The target is a bacterial 4Fe-4S ferredoxin, an iron-sulfur protein, or possibly one domain of it.

Target sequence: MDYEDIKIPRGKVSIIEDRCKGCSFCVEYCPRNVLEMSEYFNKKGYHIPYIKNPGDCVNCNFCEVICPEFAIYIEKLEE

The binder is an antibody Fv, starting from: VH: QVQLVQSGAEVKKPGSSVKVSCKASGGTSSKYFIHWVRQAPGQGLEWIGRIVPVLGITNYNQKFKGRATITADKSTSTAYMELSSLRSEDTAVYYCARQEIKDEGSIGYWGQGTLVTVSS VL: QIQLTQSPSSLSASVGDRVTITCSASSSGYNLYWYQQKPGKAPKAWIYYASNLQSGVPSRFSGSGSGTDYTLTISSLQPEDFATYYCQQDYDRYVTFGGGTKVEIK

Predicted complex (target, then binder):
Amino acid sequence: MDYEDIKIPRGKVSIIEDRCKGCSFCVEYCPRNVLEMSEYFNKKGYHIPYIKNPGDCVNCNFCEVICPEFAIYIEKLEE
Amino acid sequence: QVQLVQSGAEVKKPGSSVKVSCKASGGTSSKYFIHWVRQAPGQGLEWIGRIVPVLGITNYNQKFKGRATITADKSTSTAYMELSSLRSEDTAVYYCARQEIKDEGSIGYWGQGTLVTVSS
Amino acid sequence: QIQLTQSPSSLSASVGDRVTITCSASSSGYNLYWYQQKPGKAPKAWIYYASNLQSGVPSRFSGSGSGTDYTLTISSLQPEDFATYYCQQDYDRYVTFGGGTKVEIK
């Protein structure tokens, strides 16, 4: 990783693991590729996403809007 | 280039319902939201709700919950907004608007608007 | 649900003037957007993420702010800038527009 790949995120993505049912919509609807589906199973047997590129988050809330299980949310990070 | 074409103006009686259509043409993205926004004469913009057409997921302004129903038909690229129990204060221009999933994140494509007049 | 308060509600200014419009949120929300609307027309996306100009927007426009307080500035007002400007912000899963600021050219 070179210095130019380090970014200050504008939002912090959080996942409520046991609500997630592995639909991958949040990964697909992220315009910045912040998220990726993991190999990890939650307690209910679903694959969940993880934050792959936290520095790329622009606080757009698209992942939150499209999650049918309310399993993902964003907290705004100022400057 | 995305173009949104809305159904024509309507005159309705109080207590009735109206259903406005919004047909998209052009565009290559499959990932977008459709919003419905209204504007009463001389007033500002008021958000009614949105739908994720591919997924059927909706969110509504609490003010319109119970009266507004937003639907979409992906096969015809058409979204609908139905408003029931109409009152005179529902007289407004109703816009559909498309927000594509990309960096800008703004609601970038707007229909021409549909005037709905509610009068006795 | 967030309230967005725009100030002023209207203004008149001369060509060449610097114009500043404010948008204040009742609580911190997601990204802030600006829209331009001319009479009889649908709104146009104008500024996204508080400070980035949409394609085709003249460089005399700028946006700034963070948290709950945002501004749109026109550095040298032109006749074609006559319009109403709206801020918009999401909070949770709801969308809110400000009340608008009408800009009139003397």

The site includes the target's helical residues F25, E28, Y29, F62, E64, V65 and I66, and loop residues such as P9, P31, R32, V58, N59, N61, C67 and F70. Numbering is sequential along each chain, and binder residues are marked heavy-chain or light-chain. All structures and binding outcomes here are computed, and none has been checked by experiment.

## Round 1

Problem: What is the predicted effect of light-chain R93K on binding?

Solution: Decline. The arginine hydrogen-bonds to the backbone of target E64 and C67 and rests against F70. Lysine keeps the C67 and F70 contacts and adds V65, but loses the E64 bond. Arginine's broader tip probably bridges the two backbone sites better. The starting design remains the current lead.

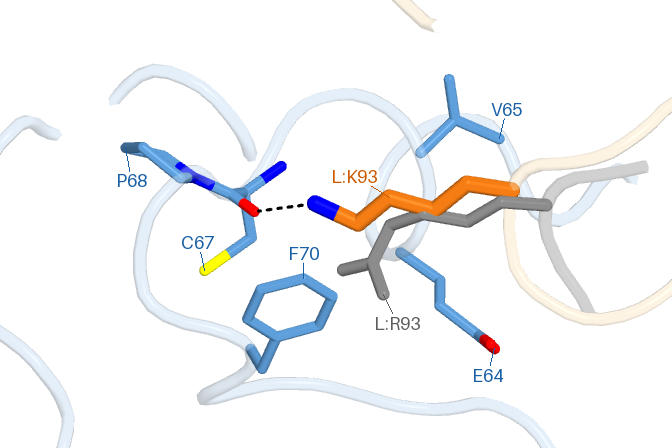
Light-chain R93K, with the old side chain gray, the new one orange, and target E64, V65, C67 and F70 blue. Throughout, dashed lines are the polar contacts of just the one model drawn; some don't hold up in repeat predictions, and the text doesn't count them.

## Round 2

Problem: What is the verdict on heavy-chain F33P?

Solution: Highly detrimental, by prediction. Phenylalanine lies against target F62 and V65, whereas the variant cannot be placed reliably on the target. Proline may both remove hydrophobic contact and distort the first heavy-chain loop.

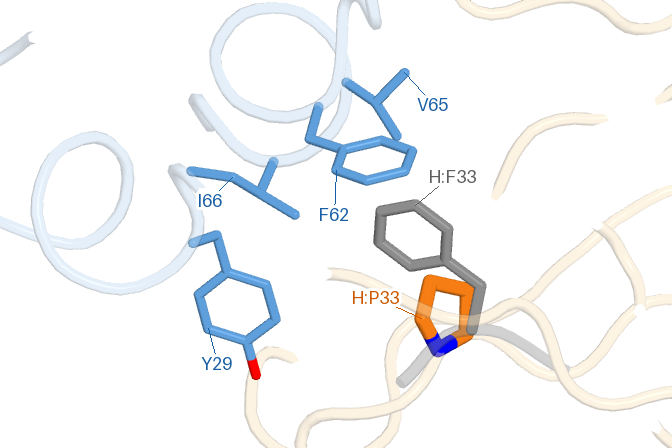
Heavy-chain F33P laid onto the earlier pose, with target Y29, F62, V65 and I66.

## Round 3

Problem: Which should bind more strongly, light-chain Y94T or the current lead?

Solution: The variant is predicted to be stronger, and it becomes the current lead. Neither side chain touches the target consistently. Elsewhere, heavy-chain I57 gains contact with target F25, while some packing against target E28, Y29 and N59 disappears. These changes do not readily explain the gain.

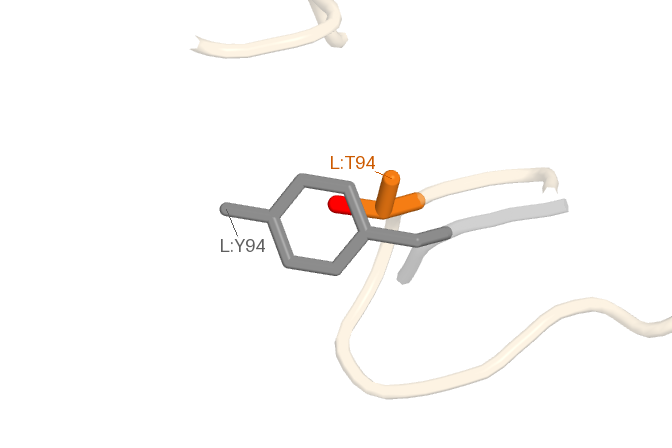
Light-chain Y94T, with no target residue near enough to draw.

## Round 4

Problem: Might heavy-chain L55E be expected to bind more poorly?

Solution: Yes, poorer binding is expected. Leucine sits against target F25 and Y29. Glutamate keeps both, reaches I66 and hydrogen-bonds to Y29, but brings a negative charge near target E28. Heavy-chain K31 also loses its bond to the E28 backbone. Repulsion plausibly outweighs the added contacts.

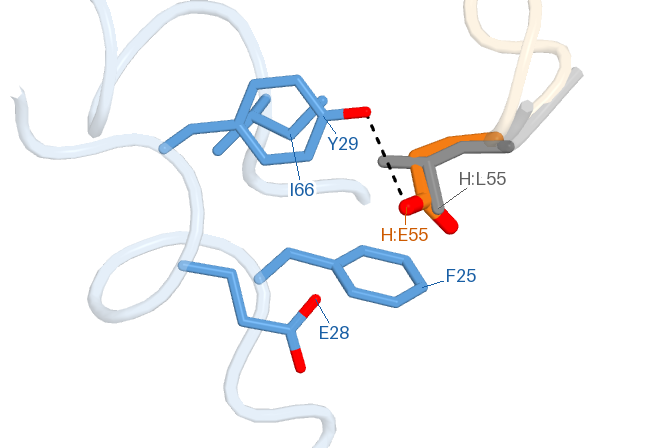
Heavy-chain L55E with target F25, E28, Y29 and I66.

## Round 5

Problem: Is there reason to worry about binding with heavy-chain E104P?

Solution: No, binding is predicted to improve, and the substitution joins light-chain Y94T in the current lead. Neither residue makes a lasting target contact. However, neighboring heavy-chain D103 now touches target P31 and V58, and light-chain N31 reaches target P9. Proline may hold the third heavy-chain loop in a favorable shape.

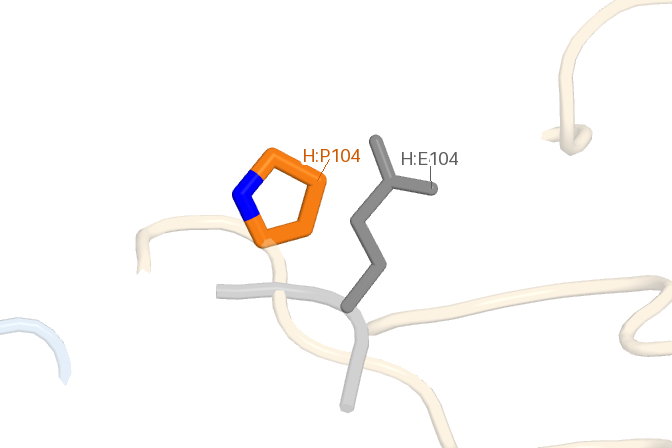
Heavy-chain E104P, with no target residue within drawing range.

## Round 6

Problem: What is heavy-chain N59L likely to do to binding?

Solution: It is predicted to diminish it greatly. Asparagine only grazes target V65, and leucine settles against it. Yet heavy-chain F33 and I57 both lose target I66, although heavy-chain L55 gains it, and light-chain G29 loses a hydrogen bond to target N59. The added packing may unsettle the wider fit.

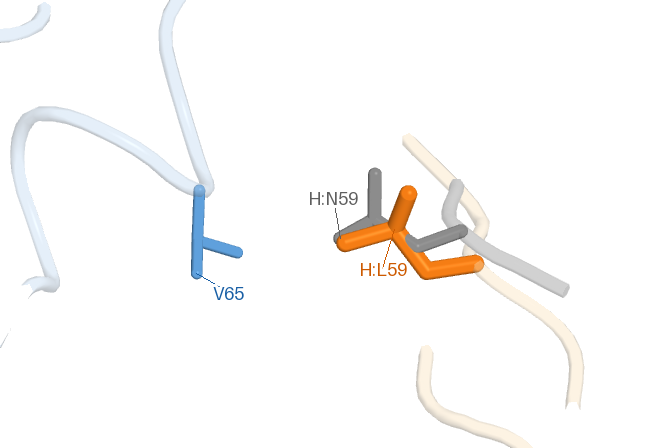
Heavy-chain N59L with target V65.

## Round 7

Problem: Briefly, what is the predicted binding consequence of heavy-chain L55W?

Solution: A steep decline. Tryptophan touches target F25 and Y29, just as leucine does, while the light chain loses contacts with target P9 and a hydrogen bond to target N59. The bulky ring may alter how the antibody sits. Together with glutamate's result, this suggests a preference for a moderately sized nonpolar residue.

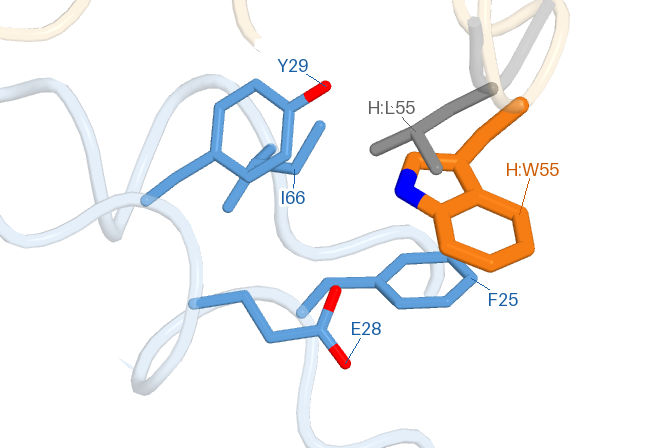
Heavy-chain L55W with target F25, E28, Y29 and I66.

## Round 8

Problem: What is the verdict on heavy-chain I101V?

Solution: Neutral in the model, so the current lead keeps isoleucine. Both residues nestle against target Y29 and F62. Valine also touches target P31, which heavy-chain D103 releases. A slightly smaller branched hydrophobic side chain seems to serve this aromatic patch about equally well.

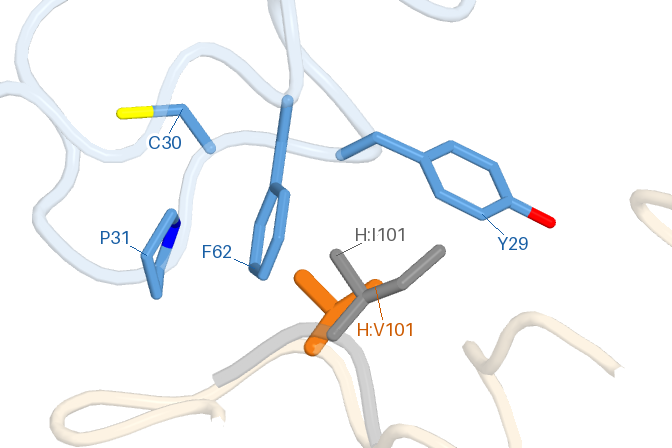
Heavy-chain I101V with target Y29, C30, P31 and F62.

## Round 9

Problem: How does heavy-chain I101E rank against the current lead?

Solution: The current lead is predicted to bind far more strongly. Glutamate gives up isoleucine's contacts with target Y29 and F62 and merely brushes P31. Heavy-chain D103 also loses its salt bridge to target R32. A charged group is probably a poor match for these aromatic rings.

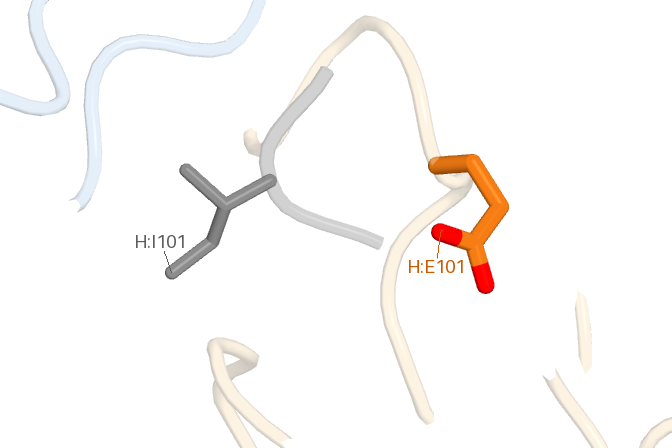
Heavy-chain I101E, with the old binder laid onto the new pose and no target residue near enough to draw.

## Round 10

Problem: Might light-chain R93D be expected to bind more poorly?

Solution: Yes, much poorer binding is expected. Arginine's bonds to the backbone of target E64 and C67 vanish, along with its F70 contact. Aspartate finds no stable partner, and the antibody shifts. It is short, cannot donate those hydrogen bonds, and may be repelled by target E64.

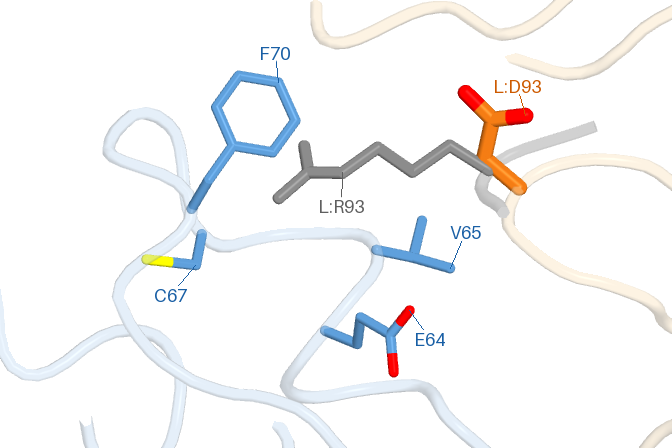
Light-chain R93D with target E64, V65, C67 and F70.

## Round 11

Problem: Is there reason to worry about binding with heavy-chain I101Y?

Solution: Yes, binding is predicted to worsen sharply. Tyrosine retains target Y29 and F62 and extends to I66, but heavy-chain F33 loses I66 and heavy-chain D103 loses target P31. The ring may crowd a space that suits isoleucine or valine.

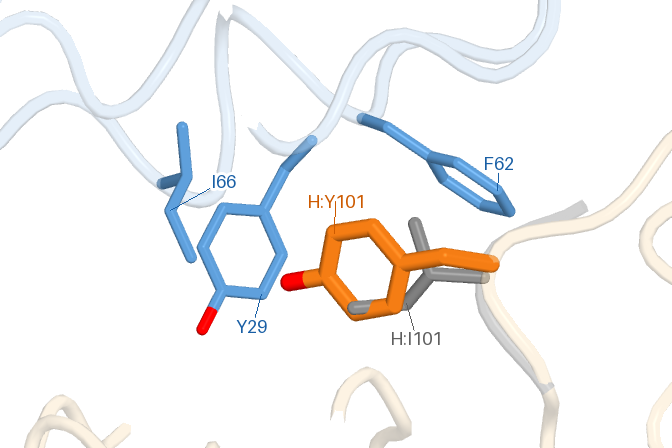
Heavy-chain I101Y with target Y29, F62 and I66.

## Round 12

Problem: What is heavy-chain Q99L likely to do to binding?

Solution: It is expected to weaken it greatly. Glutamine and leucine both meet target F62, but heavy-chain D103 loses its contacts with target P31 and R32, including the salt bridge. Glutamine may support the loop shape that positions this aspartate.

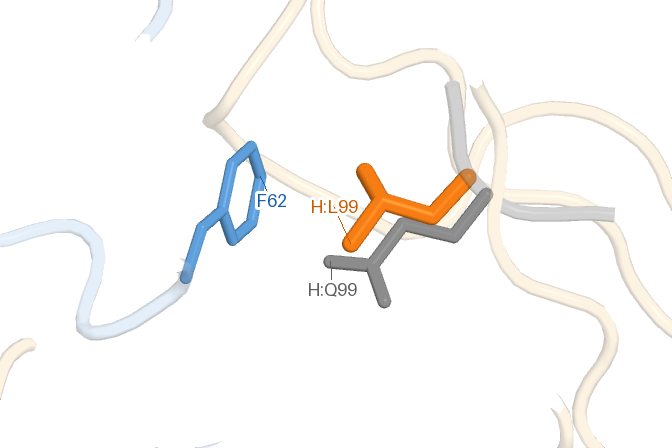
Heavy-chain Q99L with target F62.

## Round 13

Problem: What is the predicted effect of light-chain Y49L on binding?

Solution: Decline. Leucine preserves tyrosine's contact with target P9 and adds I8. However, heavy-chain D103 stops packing against target P31, R32 and V58, although heavy-chain P104 picks up V58. The tyrosine may help brace the third heavy-chain loop.

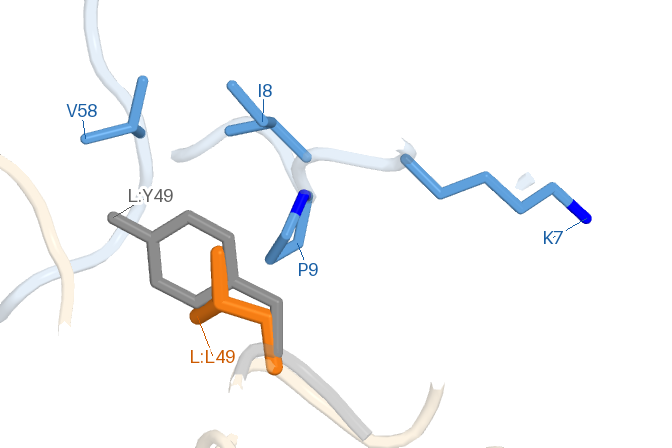
Light-chain Y49L with target K7, I8, P9 and V58.

## Round 14

Problem: What is the verdict on light-chain Y30W?

Solution: Neutral, by prediction, and the substitution is not kept. In the current lead, tyrosine only skims target N59, N61 and K76. Tryptophan rests more fully against N61 with no other contacts changing, so this position appears to tolerate either ring.

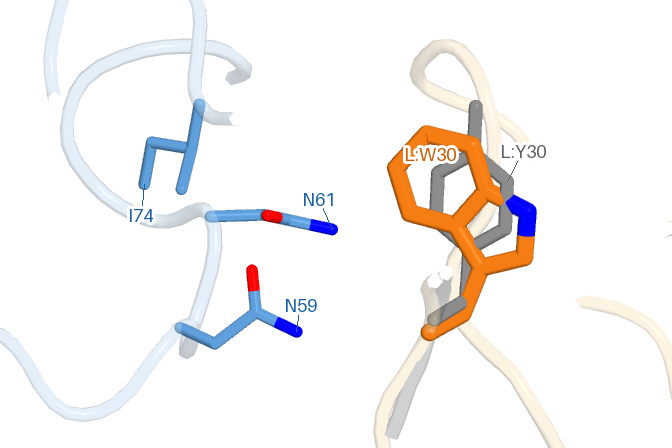
Light-chain Y30W with target N59, N61 and I74.

## Round 15

Problem: Which should bind more strongly, heavy-chain K102L or the current lead?

Solution: The current lead, by a wide predicted margin. Lysine has only glancing contact with target P31 and F62. Leucine lies against P31, but heavy-chain D103 loses its packing with target P31, R32 and V58. The new contact seems to come at its neighbor's expense.

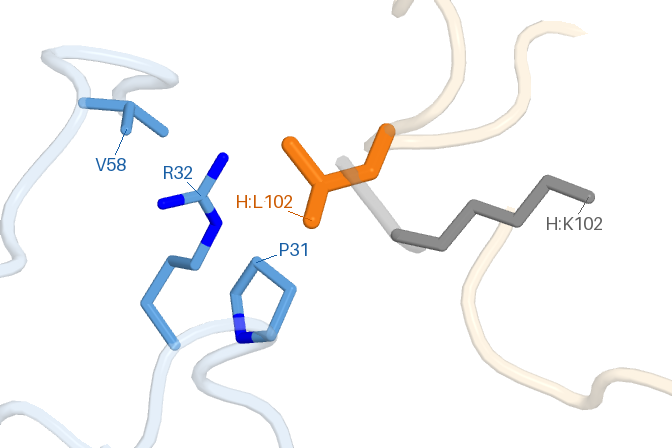
Heavy-chain K102L with target P31, R32 and V58.

## What the predictions favor

The best design carries light-chain Y94T and heavy-chain E104P. It is predicted to bind far better than the start, with a confidently modeled interface.

Final sequence: VH: QVQLVQSGAEVKKPGSSVKVSCKASGGTSSKYFIHWVRQAPGQGLEWIGRIVPVLGITNYNQKFKGRATITADKSTSTAYMELSSLRSEDTAVYYCARQEIKDPGSIGYWGQGTLVTVSS VL: QIQLTQSPSSLSASVGDRVTITCSASSSGYNLYWYQQKPGKAPKAWIYYASNLQSGVPSRFSGSGSGTDYTLTISSLQPEDFATYYCQQDYDRTVTFGGGTKVEIK

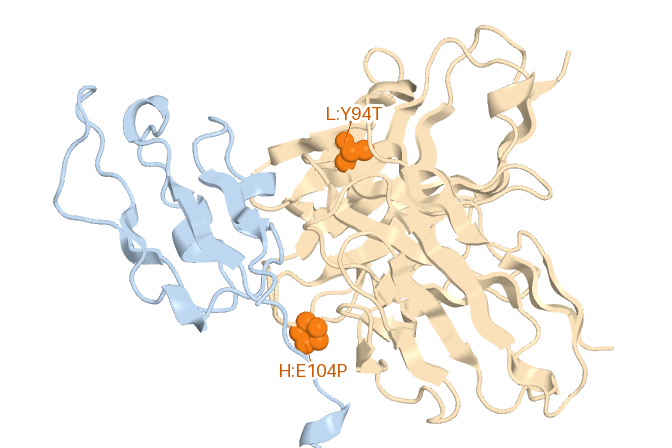
The final complex, with the target pale blue, the binder pale orange and side chains that differ from the start as orange spheres.

The predictions favor hydrophobic cover for target F25, Y29, F62, V65 and I66. This comes from aromatic heavy-chain F33 and medium-sized heavy-chain L55, I57 and I101, with valine tolerated at 101. Polar contacts complete the interface: light-chain R93 bonds to the backbone of target E64 and C67, light-chain N31 bonds to target V58 and N59, and acidic heavy-chain D103 pairs with target R32.

Both gains arise at positions without steady target contact, favoring threonine at light-chain 94 and proline at heavy-chain 104. The models also favor keeping light-chain Y49 and polar heavy-chain N59, Q99 and K102, where leucine fares worse despite equal or added local packing. They disfavor negative charge or large rings at heavy-chain 55 and 101, proline at heavy-chain 33, and replacing light-chain R93, even with lysine.